The starting design is an 80-residue minibinder that rests against an E3 ubiquitin-protein ligase from Cucujiformia beetles, possibly a single domain of that protein.

Target sequence: MTANIVVKCRNCRRNIIEDCENHLVNAHNLPRNKDHEVNCLSITEETNIFLNEENLPLWISNKIQEVNWSKGRLNCTECDARIGGFDFISGHKCECLENPLPPVHFIKSKVDLIKVKQ

Starting binder sequence: SREVEEAVERLNRRLDRIGDPRYNETIKQVRLALEQYRNAMLNGWEKLKERVRRNVERIIRETDHEEIKRILRELLARLQ

Predicted structure:
Amino acid sequence: MTANIVVKCRNCRRNIIEDCENHLVNAHNLPRNKDHEVNCLSITEETNIFLNEENLPLWISNKIQEVNWSKGRLNCTECDARIGGFDFISGHKCECLENPLPPVHFIKSKVDLIKVKQ
Amino acid sequence: SREVEEAVERLNRRLDRIGDPRYNETIKQVRLALEQYRNAMLNGWEKLKERVRRNVERIIRETDHEEIKRILRELLARLQ
């Protein structure tokens, strides 16, 4: 992995995810900042940033396993602030209804994305 | 797709006809597996799909309820 995005908790500044540039997706399960051709509020007014179910950080995978792949909240492992959630059972779709939402999300206002060169 | 939704609905209706409280916990597990199957197929979630397959195979081995086994074998066939 040659270029990285780090996701930090906005409340306590701990790293939530390291090395995630290729894993962060938008509500249409596409790399962020690449698709301007769709009229979908989930994309144009991005309130969540997503991960699909592949290559999840171990601590997130463990949380998912704890509830048998149903649904739940993600809290910062250091300060316990709510930073996102996961949902494998509700079938939620993006605002335009064309795409199912990816299963894991962070609340954009609760995290900071930092581009790092490593 | 419509085919996945129809299969889940039909299999849930067969589960609804099982009224024996001895199997309530097993039935809860089967309902969760059906919901996970629906979402895994509609979203292309391969890891969840594989987990559902393994769980279905486990329940088939563990239960002695023949209609539950038949429901799960049908689900298993759809999981390929």

The binder meets the target with its second and third helices and the loop between them. On helix 2, Q36 hydrogen-bonds to the backbone of target N68 and W69, N39 bonds to the backbone of target I89, and N43 leans on target P100. The loop's W45 nestles among target E53, F88 and P103. On helix 3, E46 and K47 make backbone hydrogen bonds to target E53, L48 lies against target W69 and F88, and R51 rests on W69 while hydrogen-bonding to target N68.

All structures and changes in binding here come from computation, not experiment.

The first design, N39V/W45Q, is predicted to weaken binding. Valine lacks the amide that bonded to the backbone of target I89, and glutamine offers much less surface than tryptophan to target F88 and P103. Either could matter, but the variant cannot be placed reliably on the target. The starting design stays.

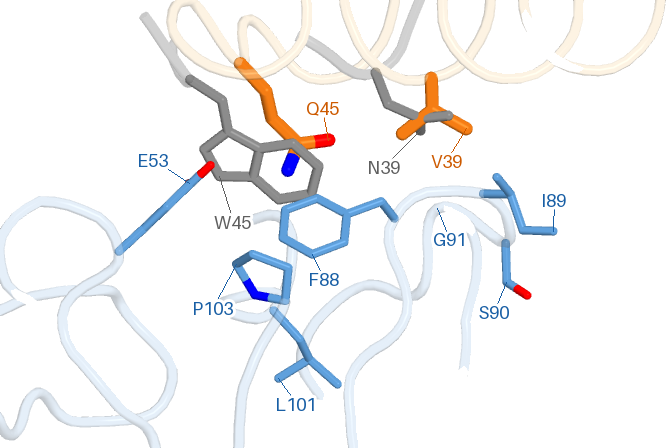
N39V/W45Q near target E53, F88, I89 and P103, with old side chains in gray, new ones in orange and target residues in blue. Here and below, any dashes link polar atoms that lie close in one sampled model; only those that persist from model to model count as bonds in the text.

E46R/N55E, both on helix 3, gives a predicted gain. Position 46 keeps its backbone bond to target E53, and the arginine adds a salt bridge to target E54. Binder position 55 goes from grazing target N68 to having no steady contact. Reversing a negative charge beside two target glutamates is a plausible benefit, although the mutations are not tested apart. Both carry forward.

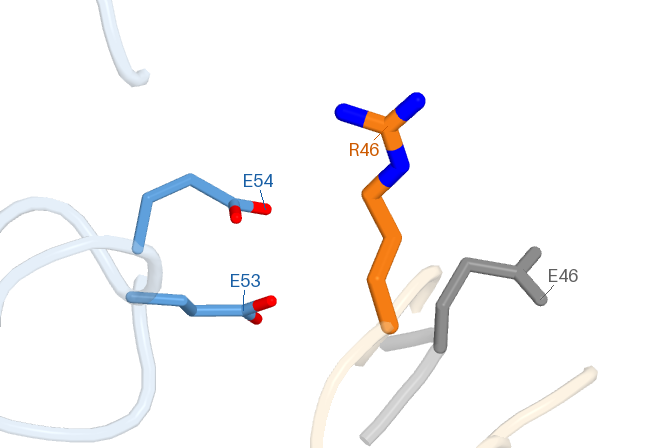
E46R beside target E53 and E54.

With R46A/K47E, predicted binding is greatly reduced. Alanine gives up the salt bridge to target E54, and both positions lose their backbone bonds to target E53. The new glutamate still touches target W69, but brings its negative charge close to E53. Lost attraction and added repulsion probably both contribute.

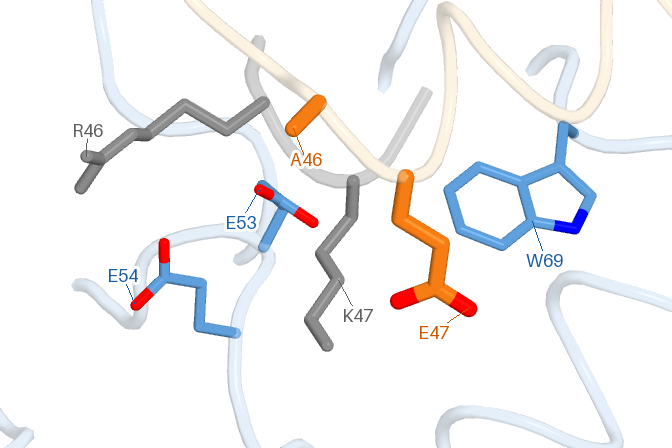
R46A/K47E with target E53, E54 and W69.

N43R/L48E is a much poorer predicted binder than the best design so far. Arginine at 43 touches target P100, as asparagine did. Glutamate at 48, however, loses leucine's contacts with target W69 and F88 and sits near the like charge of target E53. The binder shifts, and its R46 salt bridge breaks. An acid seems ill suited to this aromatic patch, though N43R may share the blame.

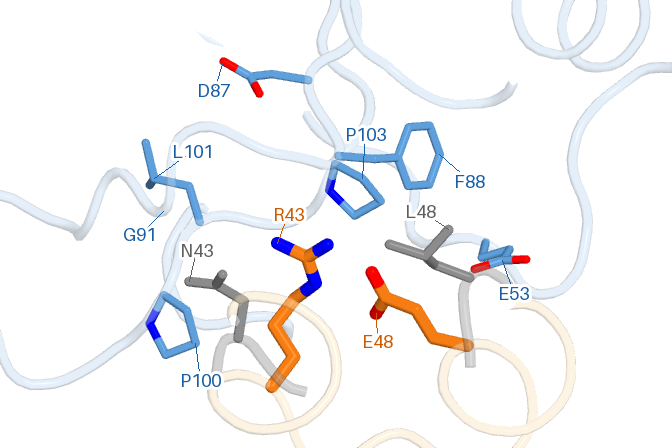
N43R/L48E with target residues including E53, F88 and P100.

W45M/R51W brings a large predicted loss. Methionine replaces the broad loop ring that covered target F88, G91 and P103, while a bulky tryptophan replaces the helix 3 arginine that bonded to target N68. No dependable model of the complex emerges, so the new contacts are unknown.

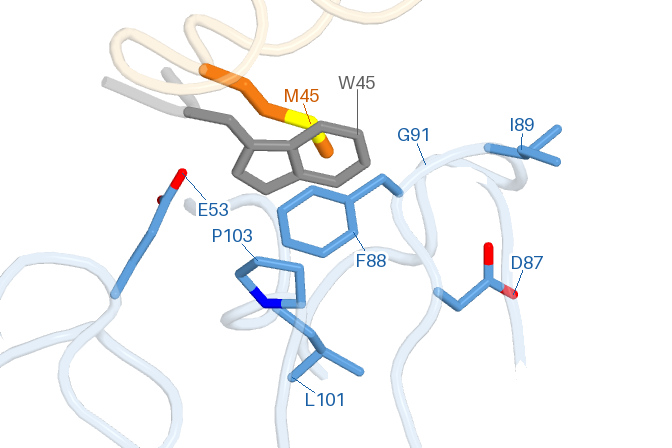
W45M among target residues including F88, G91 and P103.

R51G, on its own, is predicted to destabilize the complex severely. Glycine has no side chain to reach target N68 or cover W69, and its flexibility may also loosen helix 3. Where this variant would sit is uncertain, so the two effects cannot be separated.

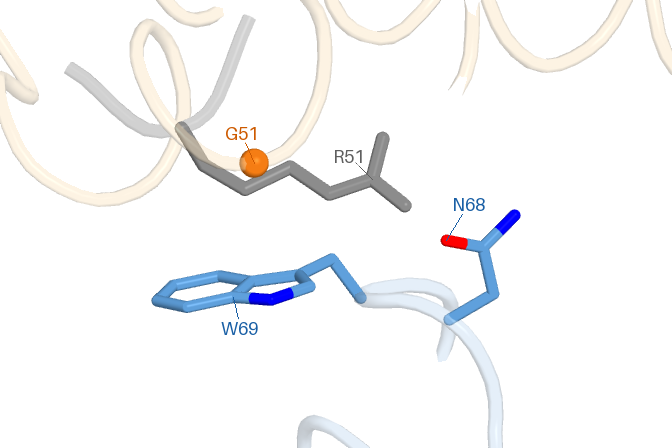
R51G next to target N68 and W69.

R51H, at the same position, is predicted to strengthen binding. Histidine preserves the hydrogen bond to target N68 and the contact with W69, and it adds a hydrogen bond to W69. A compact ring with polar nitrogens appears to suit a site offering both an aromatic surface and hydrogen-bond partners. H51 joins R46 and E55 in the best design so far.

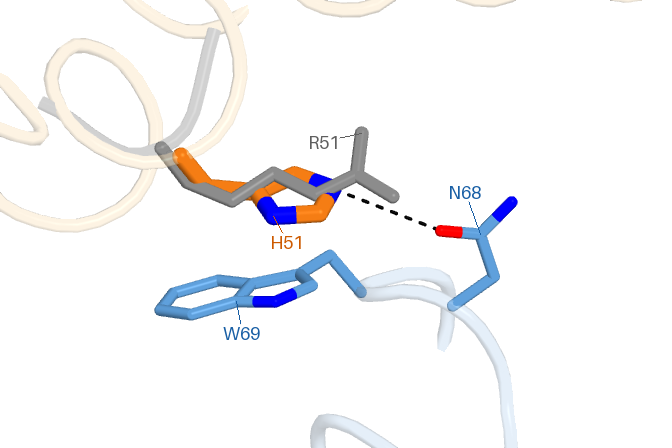
R51H next to target N68 and W69.

L48N sharply reduces predicted binding. The asparagine still lies against target W69 and F88, and even gains a backbone bond to target E53. Elsewhere, some contacts appear while others, such as those of binder W45 with target I89 and G91, vanish. The contacts alone do not explain so large a drop, but a small polar amide may cover two aromatic rings less well than leucine does.

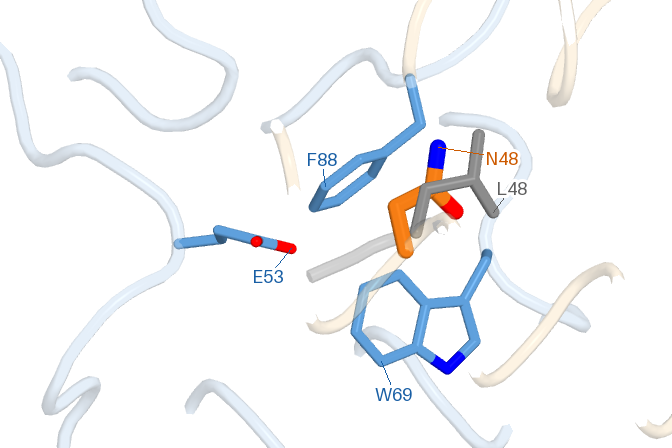
L48N with target E53, W69 and F88.

L32K/G44Y is predicted to weaken binding greatly. Both original residues lie at the margin of the interface, with L32 on helix 2 just brushing target N68 and G44 in the loop just brushing target E53. Such light contacts explain little, and the variant has no reliable placement. One possibility is that the loop needs a backbone shape that glycine adopts more easily than tyrosine.

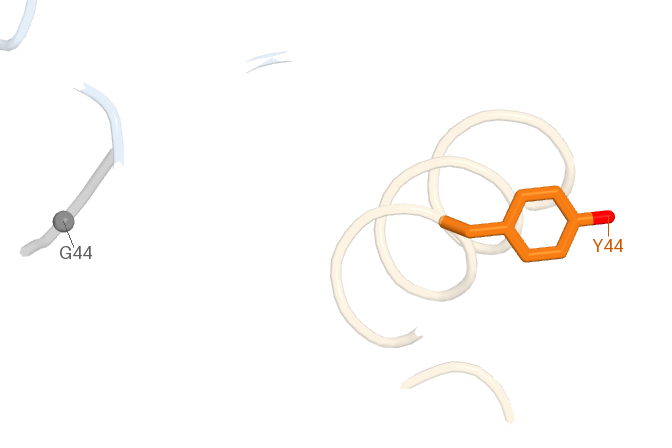
G44Y laid onto the earlier design's pose, with no target residue close enough to draw.

H51L makes a far poorer predicted binder. Leucine still rests on target W69, but its hydrocarbon side chain cannot make histidine's hydrogen bonds to target N68 and W69. Taken with the arginine and glycine results, this suggests that position 51 needs polar bonds as well as surface contact. Histidine stays.

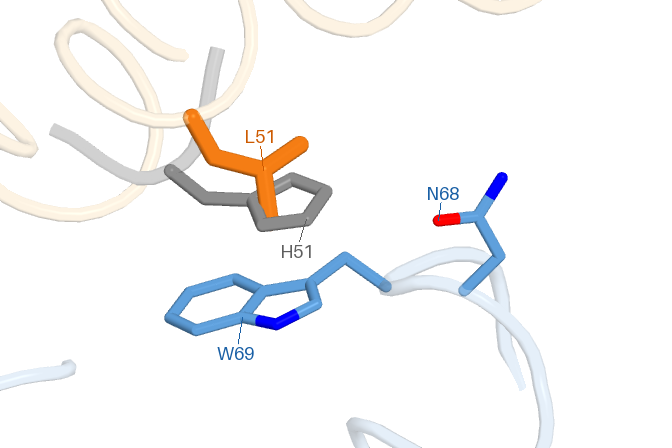
H51L next to target N68 and W69.

For N39D/W45H, the result is a steep predicted loss. N39 only grazes target F88 and I89 in the best design so far, and aspartate makes fuller contact with I89. Histidine at 45 retains target F88 and P103 but no longer reaches I89 and G91. The smaller ring, a charge placed against a nonpolar side chain, or both could outweigh the hydrogen bonds that binder Q36 and N43 pick up.

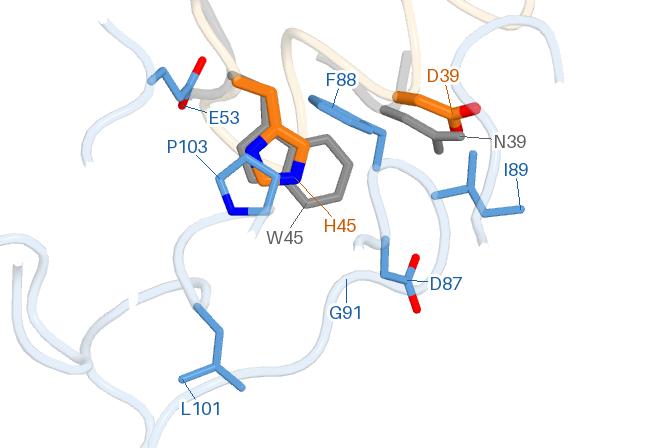
N39D/W45H with target residues including F88, I89, G91 and P103.

N39I/L48I is predicted to destabilize the complex substantially. Position 39 loses its amide near target F88 and I89, while position 48, which lay on target W69 and F88, stays hydrophobic but changes shape. Isoleucine branches close to the backbone and may fit these helical sites poorly. Without a trustworthy structure or either mutation alone, that remains a guess.

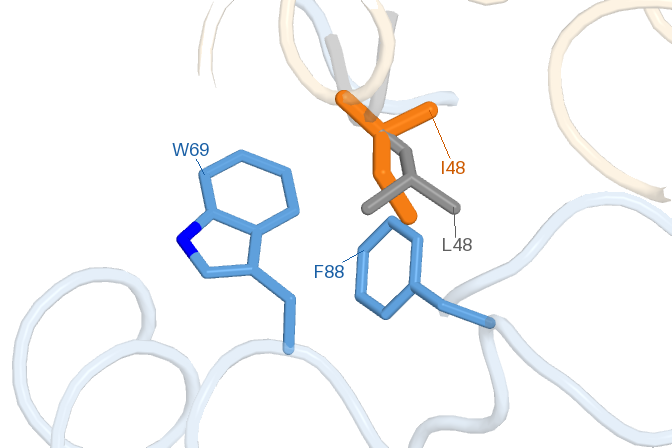
L48I beside target W69 and F88.

K47E/L48K reduces predicted binding. Glutamate at 47 keeps lysine's contacts but puts a negative charge near target E54. Lysine at 48 still lies on target W69 and F88 and adds hydrogen bonds to their backbones. Its long carbon chain may partly stand in for leucine, which could explain why this loss is milder than in the other designs that alter position 48. Neither mutation is kept.

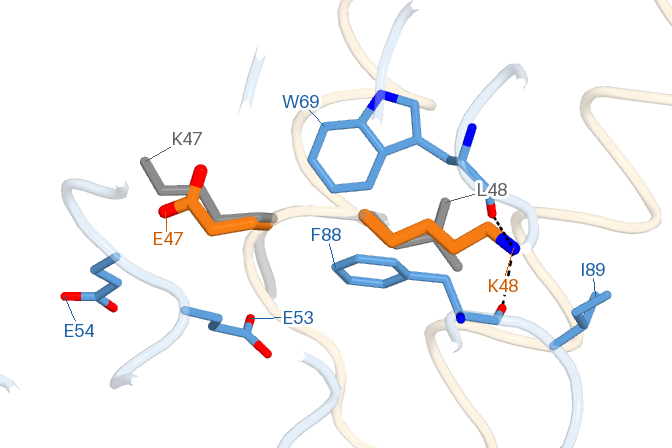
K47E/L48K with target E53, E54, W69, F88 and I89.

K47R/R53I improves predicted binding. Arginine at 47 keeps the backbone bond to target E53 and the contacts with E53 and W69, and it turns a simple contact with target E54 into a salt bridge. Binder position 53, further along helix 3, has no lasting target contact before or after. Binder Q36 and N39 also regain bonds to the backbones of target W69 and I89, respectively. The salt bridge is an appealing explanation, but an indirect effect of R53I cannot be excluded. Both mutations carry forward.

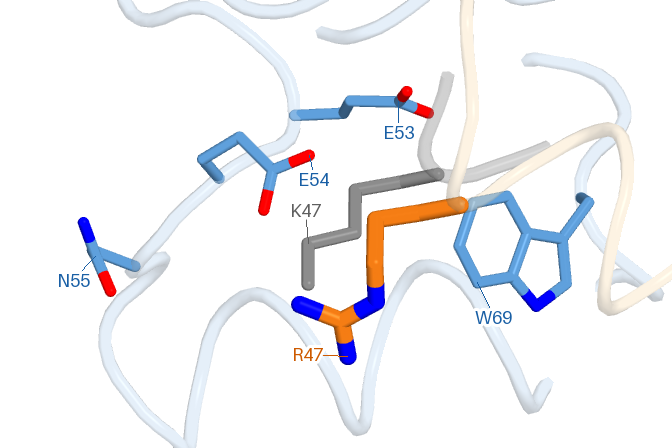
K47R with target E53, E54, N55 and W69.

Q36V/R46H leads to a large predicted loss. Valine cannot reproduce glutamine's hydrogen bonds to the backbone of target N68 and W69. Histidine, shorter than arginine and usually neutral, is an unlikely salt-bridge partner for target E54. Both are reasonable suspects, though no clear binding arrangement emerges to check them against.

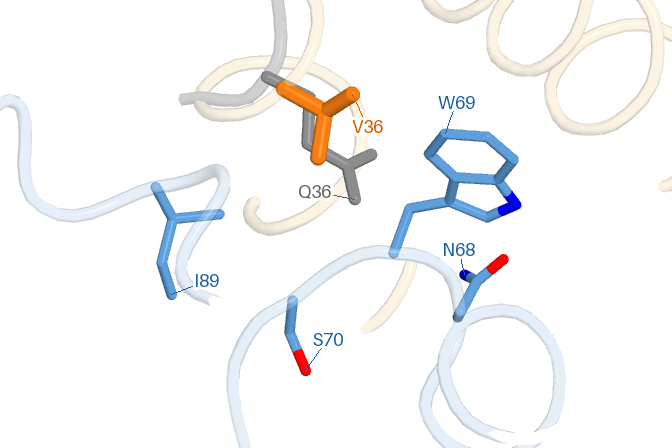
Q36V near target N68, W69, S70 and I89.

N39L is a much poorer predicted binder. In the best design so far, N39 hydrogen-bonds to the backbones of target F88 and I89. Leucine is similar in size and still touches I89, but makes neither bond, and binder L32 also loses contact with target N68. Although F88 and I89 have hydrophobic side chains, what seems to matter to position 39 is their polar backbone.

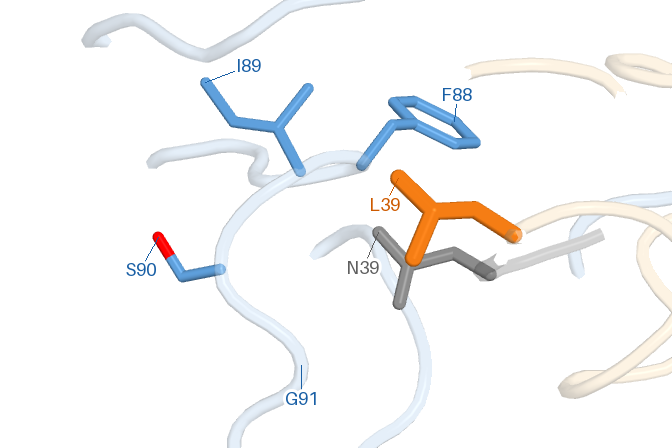
N39L beside target F88, I89, S90 and G91.

The best design overall is E46R/K47R/R51H/R53I/N55E, a far better predicted binder than the start, with a confidently modelled interface.

Final binder sequence: SREVEEAVERLNRRLDRIGDPRYNETIKQVRLALEQYRNAMLNGWRRLKEHVIREVERIIRETDHEEIKRILRELLARLQ

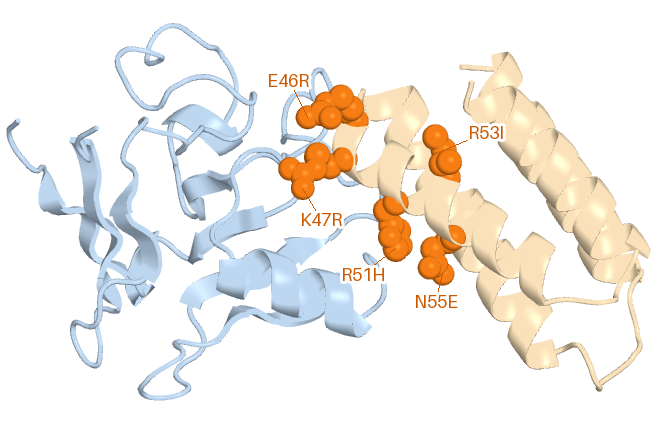
The whole final complex, with the target in pale blue, the binder in pale orange and side chains that differ from the start as orange spheres.

Against this target, the predictions favor a hydrophobic center bordered by polar contacts. In the center, binder W45 supplies a broad ring for target F88 and P103, and L48 supplies a nonpolar side chain for target W69 and F88. At one edge, arginines at binder positions 46 and 47 pair with target E54 while making backbone bonds to E53. Histidine at 51 combines ring contact with hydrogen bonds at target N68 and W69, and the amides of binder Q36 and N39 engage the target's backbone.

The predictions argue against acids at binder positions 46 to 48, a small polar residue at 48, glycine at 51, and purely hydrophobic replacements at 36, 39 or 51. They also favor leaving the loop's G44 and W45 in place. The evidence is most direct at 39, 48 and 51, where single mutations isolate the effect, while the other preferences rest on paired mutations and modelled contacts.